Mutational analysis of a minibinder against a Uma2 family endonuclease

The target is a bacterial Uma2 family endonuclease.

Target sequence: MTATTQLAPQPEVAPRAFGLPFTLIDPEKQLEWVNGHAEVKEMAGARHSRIGVKLSARLDTFVEEHHLGAVYGPDATFTIGPRERIPDVSFVTAARIPPEGDPIGPWKIAPDLAVEIVSPNDLIEEVETKIREYFAAGVQQVWLVSPQLQTVSIYDALTKVTILQAGDELTSPALLPGFRCPVAALFQPIARN

Starting binder sequence: MSKGYVFPDPGFKEVLEKVEKEFPEIDFSEIILFKSEKNPNLYAIYSIKNKTLFIGSLEEDESAYEEAFKVLNQLEEVLVELGAKEVYILF

The predicted pose of the binder on its target:
Amino acid sequence: MTATTQLAPQPEVAPRAFGLPFTLIDPEKQLEWVNGHAEVKEMAGARHSRIGVKLSARLDTFVEEHHLGAVYGPDATFTIGPRERIPDVSFVTAARIPPEGDPIGPWKIAPDLAVEIVSPNDLIEEVETKIREYFAAGVQQVWLVSPQLQTVSIYDALTKVTILQAGDELTSPALLPGFRCPVAALFQPIARN
Amino acid sequence: MSKGYVFPDPGFKEVLEKVEKEFPEIDFSEIILFKSEKNPNLYAIYSIKNKTLFIGSLEEDESAYEEAFKVLNQLEEVLVELGAKEVYILF
């Protein structure tokens, strides 16, 4: 706080649901492997899933048209250091796809882009761990999509984040040259009447 | 120094000087300081004109990123309300 600050607000951050020290196991959760041990991945809710579908469809259409690589949904497993992870959406550049195509089983590499759609119930420490592991494994960009805040946060590195809000366009010039998606489009309510 | 700020903690001055050197394009004529009692080694400085937050630590520590990420998460709603565009985490 400075005596001459034009704005010096107390940080009034609405409590995100920091999880309990122990995560309750829901039998509908998917599993992720950590050092040869299974960890439970929380099942996505309907809104979370619909946002993922909207983003995946836009990415896939663009990537296919421009021959940039391959986009995957929430069931593609990737090797991320000592574990396997299943990003909500992922992208692998064409240069890293062998001539015979993508594997029938899990990818043995990390994706170039990993997207995570977060919920209020996610443990912040687990989200942080994912981002750190993605970058350590060579992922070039991580997108955190927040349905609650209607934002997309683009991590170009652990230490550099760009925050996109409803009035902004989501772009990724280095990975997806020419791709544009209005952030608001990901969060559009279901059309009625 | 030249900005006329009175800092409540000398670490803010040191972090601001580091940030000004690394980001000479950023306008620090109007700033907001954020300080959490839980994270005494972290300092957060927001440039109003550039809509950019800097979270810095004066000590290099393997846990500094985890603590900075927690500060970022705690500030998310405030940053959205301020129209923030970018965040940099400095060690």
């Amino acid at each position: 706080m400075t005596a001459t600050t034009q704005l010096a607000p107390q940080p009034e951050v609405a409590p995100r649901a920091f999880g309990l020290p122990f995560t309750l196991i829901d039998p509908e959760k998917q599993l992720e492997w950590v050092n040869g041990h299974a960890e439970v991945k929380e099942m996505a809710g309907a809104r979370h899933s619909r946002i993922g579908v909207k983003l995946s469809a836009r990415l896939d259409t663009f990537v296919e048209e421009h021959h940039l690589g391959a986009v995957y949904g929430p069931d593609a497993t990737f090797t991320i250091g000592p574990r396997e992870r299943i990003p909500d959406v992922s992208f692998v550049t064409a240069a890293r796809i062998p001539p015979e195509g993508d594997p029938i089983g899990p990818w043995k590499i990390a994706p170039d882009l990993a997207v995570e759609i977060v919920s209020p119930n996610d443990l912040i420490e687990e989200v942080e761990t994912k981002i750190r592991e993605y970058f350590a494994a060579g992922v070039q960009q991580v997108w955190l999509v927040s349905p609650q805040l209607q934002t997309v946060s683009i991590y170009d590195a652990l230490t550099k984040v760009t925050i996109l809000q409803a009035g902004d366009e989501l772009t990724s010039p280095a990975l997806l040259p020419g791709f544009r998606c209005p952030v608001a489009a990901l969060f559009q309510p279901i059309a009625r009447n | 120094m030249s900005k006329g700020y009175v800092f409540p903690d000398p670490g803010f001055k040191e972090v601001l000087e580091k940030v000004e050197k690394e980001f000479p394009e950023i306008d620090f004529s109007e700033i907001i300081l954020f300080k959490s009692e839980k994270n005494p080694n972290l300092y957060a400085i927001y440039s109003i004109k550039n809509k950019t937050l800097f979270i810095g630590s004066l000590e290099e520590d393997e846990s500094a990123y985890e603590e900075a990420f927690k500060v970022l998460n705690q500030l998310e709603e405030v940053l959205v309300e301020l129209g923030a565009k970018e965040v940099y985490i400095l060690f």

All structures and binding effects described here are predicted by computation, and none has been measured.

1. The starting design receives I48→V/L75→F/E77→H. Binder E77, in helix 2, rests against target L149, while I48 and L75 have no persistent target contact. The mutant is predicted to bind far worse, and no reliable complex emerges. Altered packing at target L149 or the bulkier ring at binder position 75 could be responsible, but the effects cannot be separated. The starting design remains the running best.

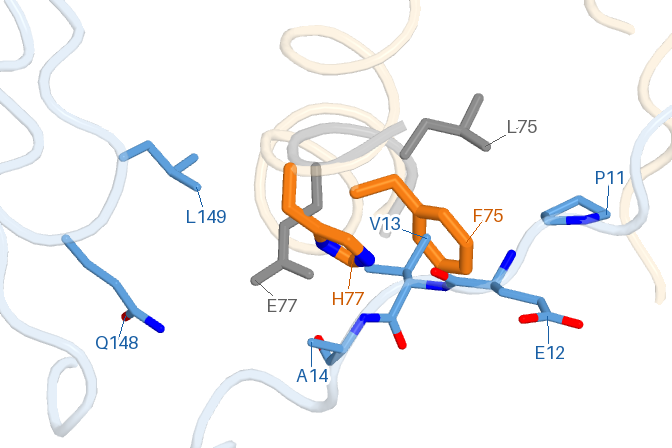
Binder L75→F/E77→H with target P11 to A14, Q148 and L149, showing old side chains in gray, new ones in orange and target residues in blue. Each close-up shows one of several predicted models, with close polar atoms joined by dashes; a bond that most other predictions lack is treated as absent in the text.

2. In E30→D/L75→I/I89→V, only binder I89 starts with a steady partner: from strand 4, it packs against target T159 and shares a backbone hydrogen bond with it. Predicted affinity is far lower, and the mutations are dropped. The binder cannot be placed with confidence. Valine can make the same backbone bond, so any contribution from position 89 more likely reflects lost side-chain packing.

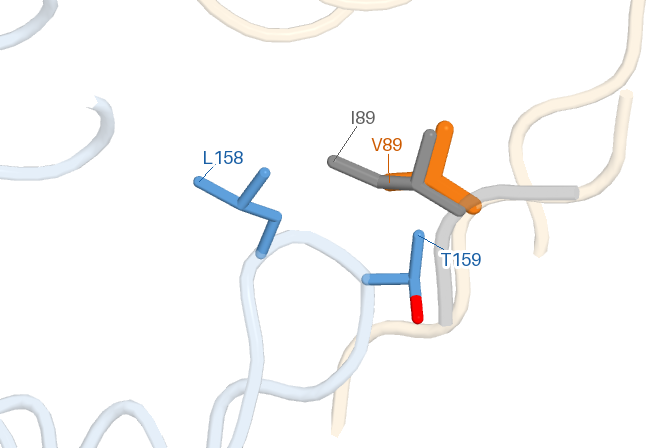
Binder I89→V beside target L158 and T159.

3. The next mutant is E66→S/L75→I/F91→Y. Binder E66, in helix 2, grazes target E125 and E128, binder L75 has no steady partner, and the binder's terminal F91 lies against target T159. This combination is predicted to bind better and becomes the running best. In a shifted pose, binder S66 hydrogen-bonds to target E128, I75 brushes target I25 and Q30, Y91 stays on target T159, and V87 gains packing against target I163. Replacing a carboxylate with a hydroxyl near two glutamates plausibly relieves repulsion, although no mutation is isolated.

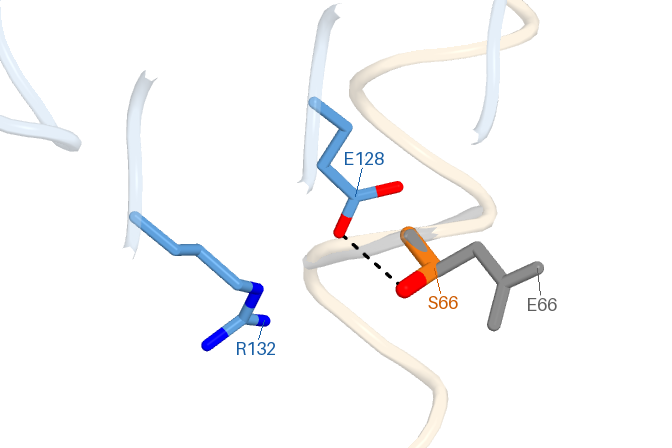
Binder E66→S with target E128 and R132.

4. I48→P/N73→H/E76→K alters a binder loop residue without steady target contact and two helix 2 residues, N73 against target I124 and E76 against target L149. Predicted affinity is essentially unchanged, so the running best stands. Both helix positions keep their partners, and K76 adds a hydrogen bond to target S153. As the pose moves, binder K35 pairs with the backbone of target I25, S36 bonds to target E28, and I75 meets target P27. These contacts do not explain the absence of a gain.

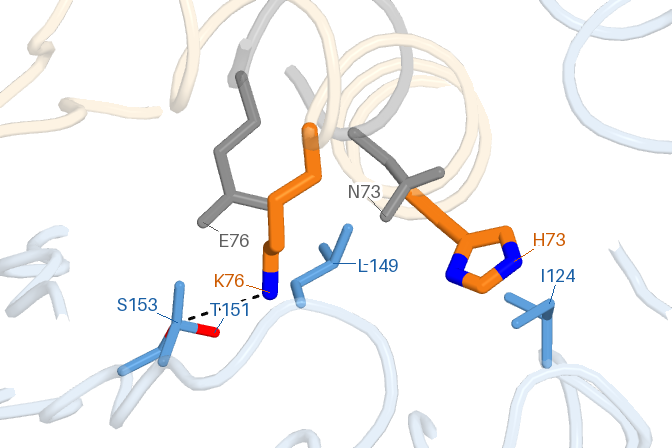
Binder N73→H/E76→K with target I124, L149, T151 and S153.

5. I75→L/E76→N/L79→V lies wholly in binder helix 2, where the old residues respectively skim target I25 and Q30, contact target L149, and pack against target I163. The set is computed to be unfavorable and is not kept. N76 and V79 retain their partners, but L75 has no steady contact, and binder E77 loses target L149 as the pose shifts. The shorter side chains at 76 and 79 may seat the helix less well, and the reversion at 75 may also contribute.

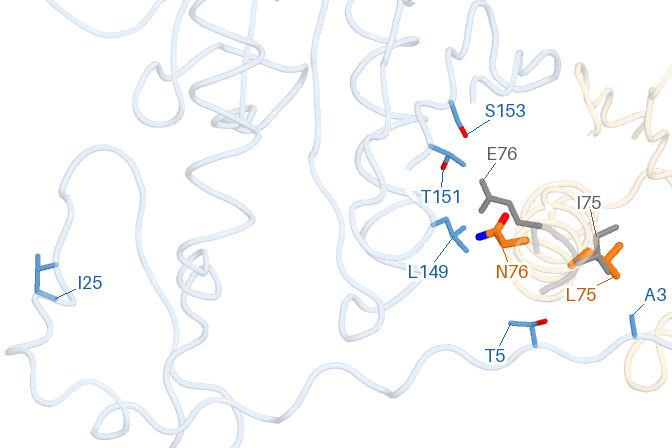
Binder I75→L/E76→N with target residues including I25, L149, T151 and S153.

6. I48→M/E62→D/L79→A changes binder I48, which lacks a steady partner, E62, which lightly touches target R132, and L79, which lies against target I163. The mutant is predicted to bind worse and is set aside. None of the new residues holds a target contact, although binder V80 now reaches target T151. Lost hydrophobic packing at position 79 is a plausible cause, consistent with mutant 5, but neither tests it alone.

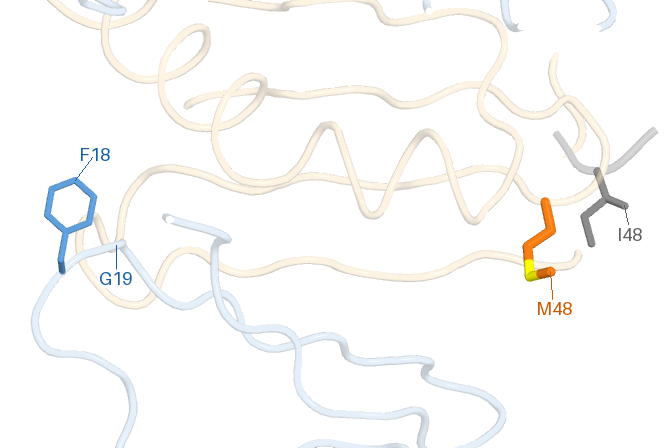
Binder I48→M near target F18 and G19.

7. A84→M/K85→T/E86→A spans the entry to binder strand 4. K85 makes a backbone hydrogen bond with target I163 and a salt bridge with target D168, while A84 skims target I163 and Q165, and E86 skims target K160 to T162. The mutations are predicted to destabilize the complex severely and are discarded. No dependable pose remains. Threonine cannot supply the charge that pairs with target D168, and methionine may crowd the binder loop.

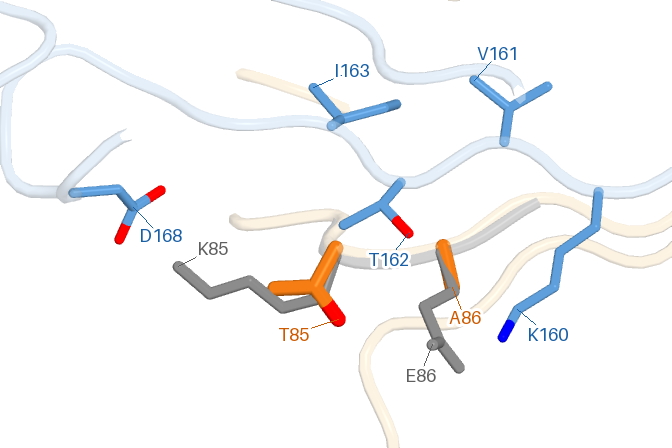
Binder K85→T/E86→A with target K160 to I163 and D168.

8. E77→D/K85→R/E86→R shortens the binder side chain on target L149, keeps a positive charge at the position paired with target D168, and reverses the charge near target K160. The result is computed to be highly unfavorable, leaving the running best in place. With no trustworthy pose, new contacts cannot be assigned. Repulsion between binder R86 and target K160 is one possible cause, though the two conservative mutations cannot be cleared.

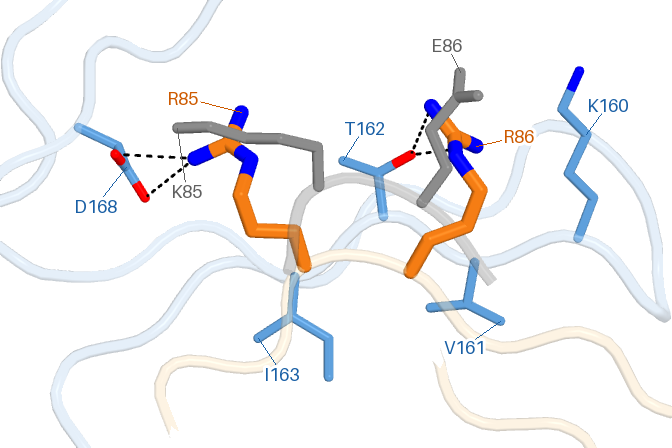
Binder K85→R/E86→R with target K160 to I163 and D168.

9. The mutant E62→A/Y65→Q/K85→F replaces binder Y65, which packs against target E128, R132 and L158 and hydrogen-bonds to the L158 backbone. Binder E62 grazes target R132, and K85 engages target I163 and D168. Predicted affinity is much lower, and the mutant is rejected. Its placement on the target is uncertain. Removing an aromatic anchor and a salt bridge together probably costs too much, though their shares are unknown.

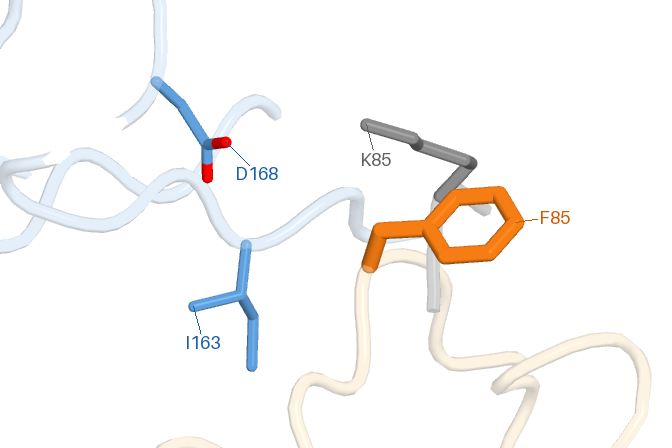
Binder K85→F beside target I163 and D168.

10. Y65→F removes only the hydroxyl from the binder tyrosine that bonds to the backbone of target L158. This mutant is predicted to bind worse, so tyrosine stays. The ring keeps its packing partners and adds target I131 and Y155, but the hydrogen bond disappears, and binder V87 slips off target I163. The hydroxyl appears to position the helix in a way that broader nonpolar contact cannot replace.

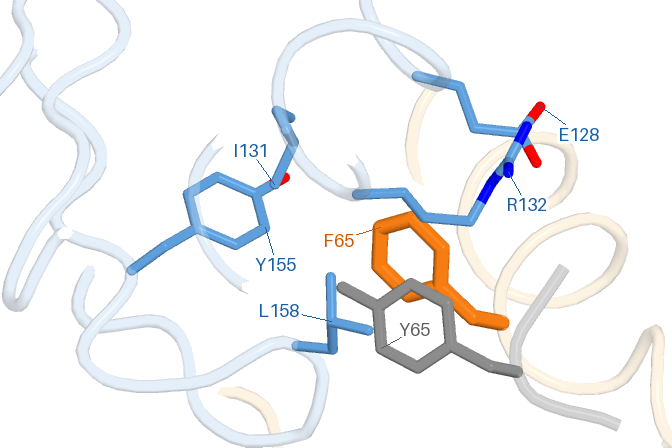
Binder Y65→F among target E128, I131, R132, Y155 and L158.

11. V78→L enlarges a binder helix 2 residue that rests on target I25. Predicted affinity stays about level, and the mutation is not adopted. L78 keeps that contact. In the adjusted pose, binder I32 packs against target I25, binder L33 pairs with the same residue's backbone, and binder V71 meets target P27. The site seems to accept either aliphatic side chain, and additional contacts again bring no clear benefit.

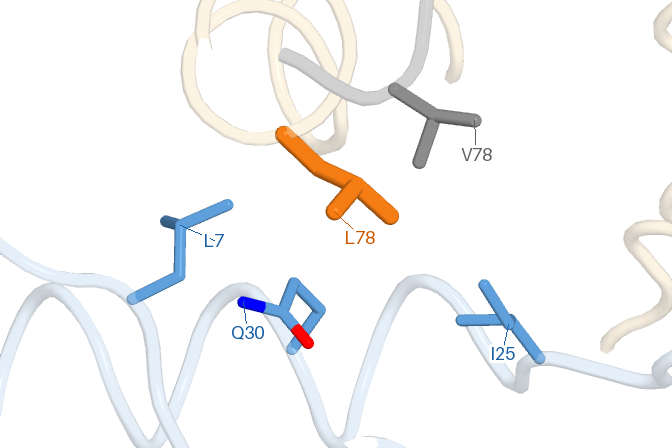
Binder V78→L with target L7, I25 and Q30.

12. S2→I puts a branched hydrophobic side chain near the binder's N terminus, where serine has no lasting target contact. Predicted affinity is higher, and this mutant becomes the running best. The pose shifts, but I2 likewise has no steady partner, so the contacts do not account for the gain.

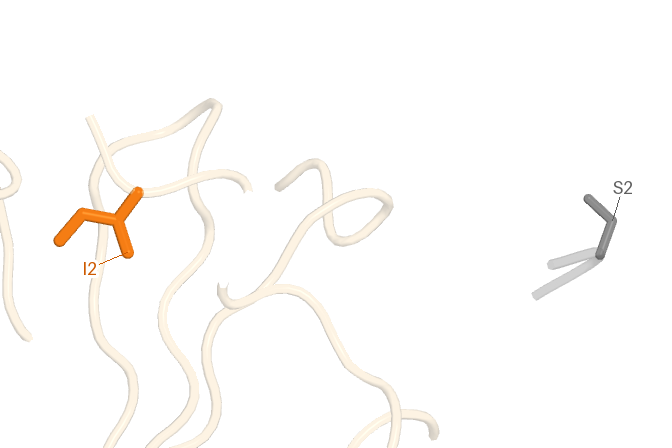
Binder S2→I, with no target residue close enough to be drawn.

13. I26→T makes a binder loop residue smaller and more polar at a position with no regular target contact. The mutation is computed to be roughly neutral and is not carried forward. Despite some movement of the binder, T26 also finds no partner, which may be why either side chain is tolerated.

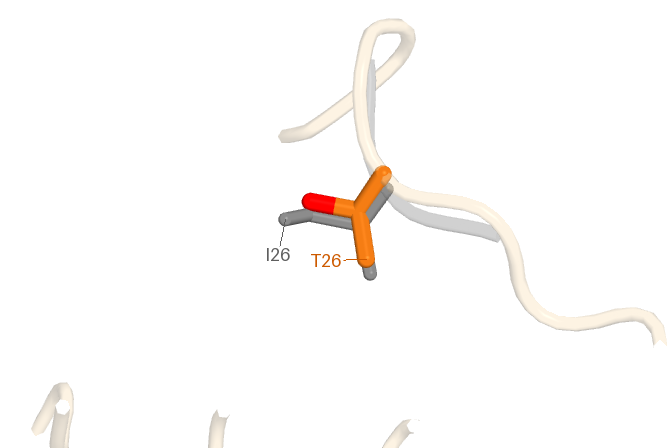
Binder I26→T, with no target residue near enough to show.

14. N73→D/E86→Y/I89→H affects binder helix 2 and strand 4. In the running best, N73 contacts target I124, E86 packs against target K160 and forms a salt bridge with it, and I89 pairs with the backbone of target T159. The mutant is predicted to bind much worse and is dropped. No convincing complex is obtained. Tyrosine cannot preserve the salt bridge, and aspartate would put a charge against nonpolar target I124, but any of the mutations could be responsible.

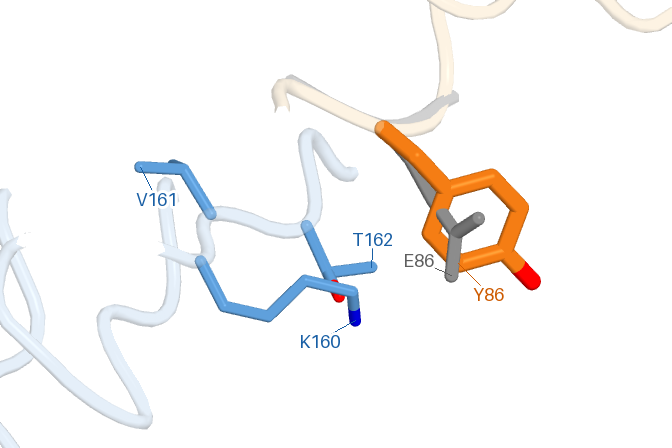
Binder E86→Y beside target K160, V161 and T162.

15. Y65→N/F69→H/Y91→Q exchanges three binder aromatics for more polar residues. Y65 engages target E128, R132 and L158; F69 sits among target I124, V127, E128, I131 and Y155; and Y91 lies on target T159. The combination is predicted to destabilize the complex greatly, and the running best is retained. The binding mode is unresolved. The largely hydrophobic patch around binder F69 probably suits histidine poorly, and asparagine is likely too short to reproduce the tyrosine's hydrogen bond.

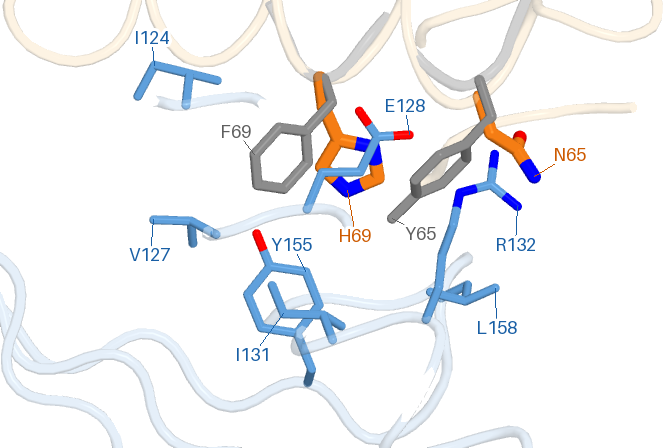
Binder Y65→N/F69→H with target I124, V127, E128, I131, R132, Y155 and L158.

16. In K70→R/E86→I/Y88→L, the original binder K70 forms a salt bridge with target E125, E86 forms one with target K160, and Y88 packs against that same lysine. Predicted affinity is lower, so none is kept. R70 has no steady contact, and I86 only brushes target V161 and T162. L88 stays on target K160, and binder I89 gains packing against target T159 as the pose shifts. Loss of the charge pairs is the likeliest explanation.

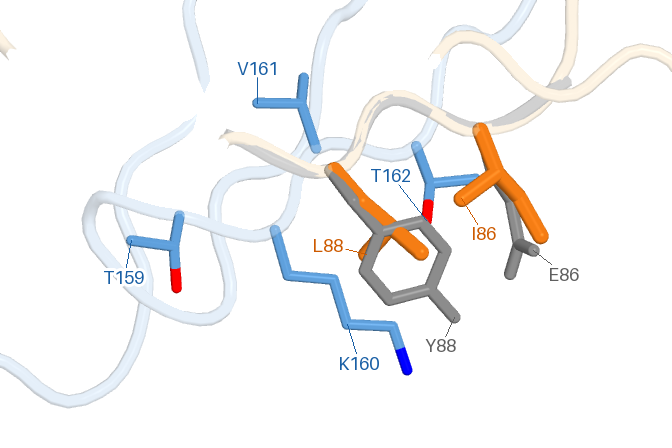
Binder E86→I/Y88→L along target T159 to T162.

17. V6→D/L42→V/N73→H combines mutations at binder V6, in a loop, and L42, in strand 2, neither in steady target contact, with one at N73, which touches target I124. The set is predicted to stabilize the complex and becomes the running best. D6 lightly contacts target R16, A17, F18 and F22, V42 has no partner, and H73 remains on target I124. In the shifted pose, binder I31 bonds to the backbone of target P21 and packs against target F22, while binder I32 meets target T23. Attraction between D6 and target R16 may help draw this segment alongside binder strand 1, but no mutation is tested alone.

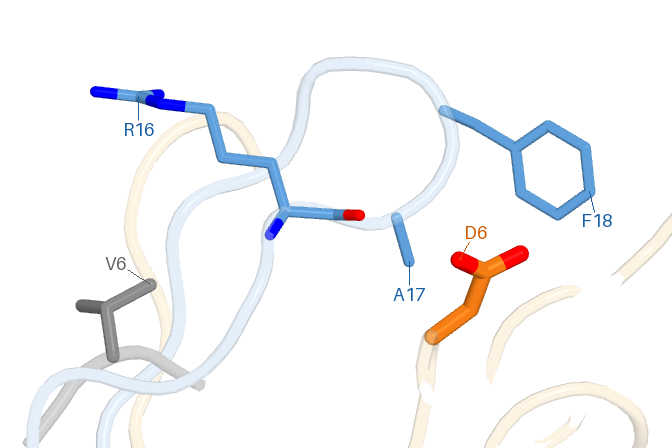
Binder V6→D near target R16, A17 and F18.

Mutant 17 is the best design overall. It carries S2→I/V6→D/L42→V/E66→S/N73→H/L75→I/F91→Y and is predicted to bind far better than the starting design, with a confidently modelled interface.

Final binder sequence: MIKGYDFPDPGFKEVLEKVEKEFPEIDFSEIILFKSEKNPNVYAIYSIKNKTLFIGSLEEDESAYSEAFKVLHQIEEVLVELGAKEVYILY

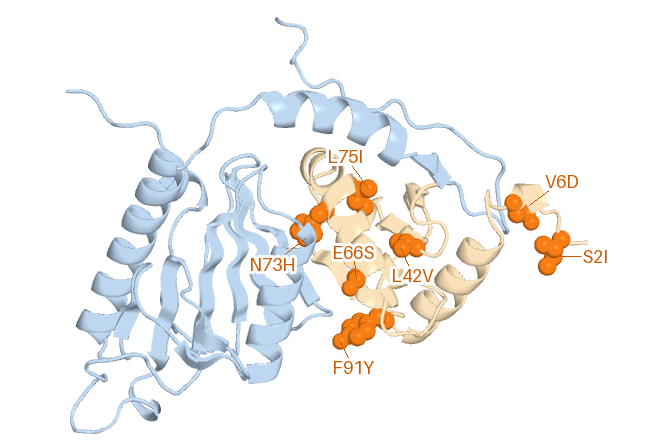
The whole final complex, with the target in pale blue, the binder in pale orange and side chains that differ from the start as orange spheres.

The predictions favor a binder whose helix 2 presents aromatic side chains to the target surface around I124, E128, I131, Y155 and L158. Tyrosine at binder position 65 has the most direct support, since removing its hydroxyl alone lowers predicted affinity. Phenylalanine at 69, a small hydrogen-bond donor at 66 facing target E128, and leucine at 79 are supported only by combined mutations. Binder position 73 accepts asparagine or histidine, and 78 accepts valine or leucine.

They also favor backbone pairing along two stretches of the target. Binder K85, V87 and I89 pair with target I163, V161 and T159, supported by lysine at 85 opposite target D168, glutamate at 86 opposite target K160, and hydrophobic or aromatic side chains at 87 to 89 and 91. In the final model, binder I31, L33 and K35 pair with target P21, T23 and I25, while binder I2, F7 and P8 offer nonpolar surface to target A17, F18, F22 and L24. Added contacts along this second stretch do not always raise predicted affinity.

The changes to avoid, on these predictions, are polar replacements for the binder's helix 2 aromatics, shortening of L79, and disruption of the salt bridges. Every mutant altering binder K85, E86 or I89 is predicted to bind worse, even where the replacement is conservative, although each also carries other mutations.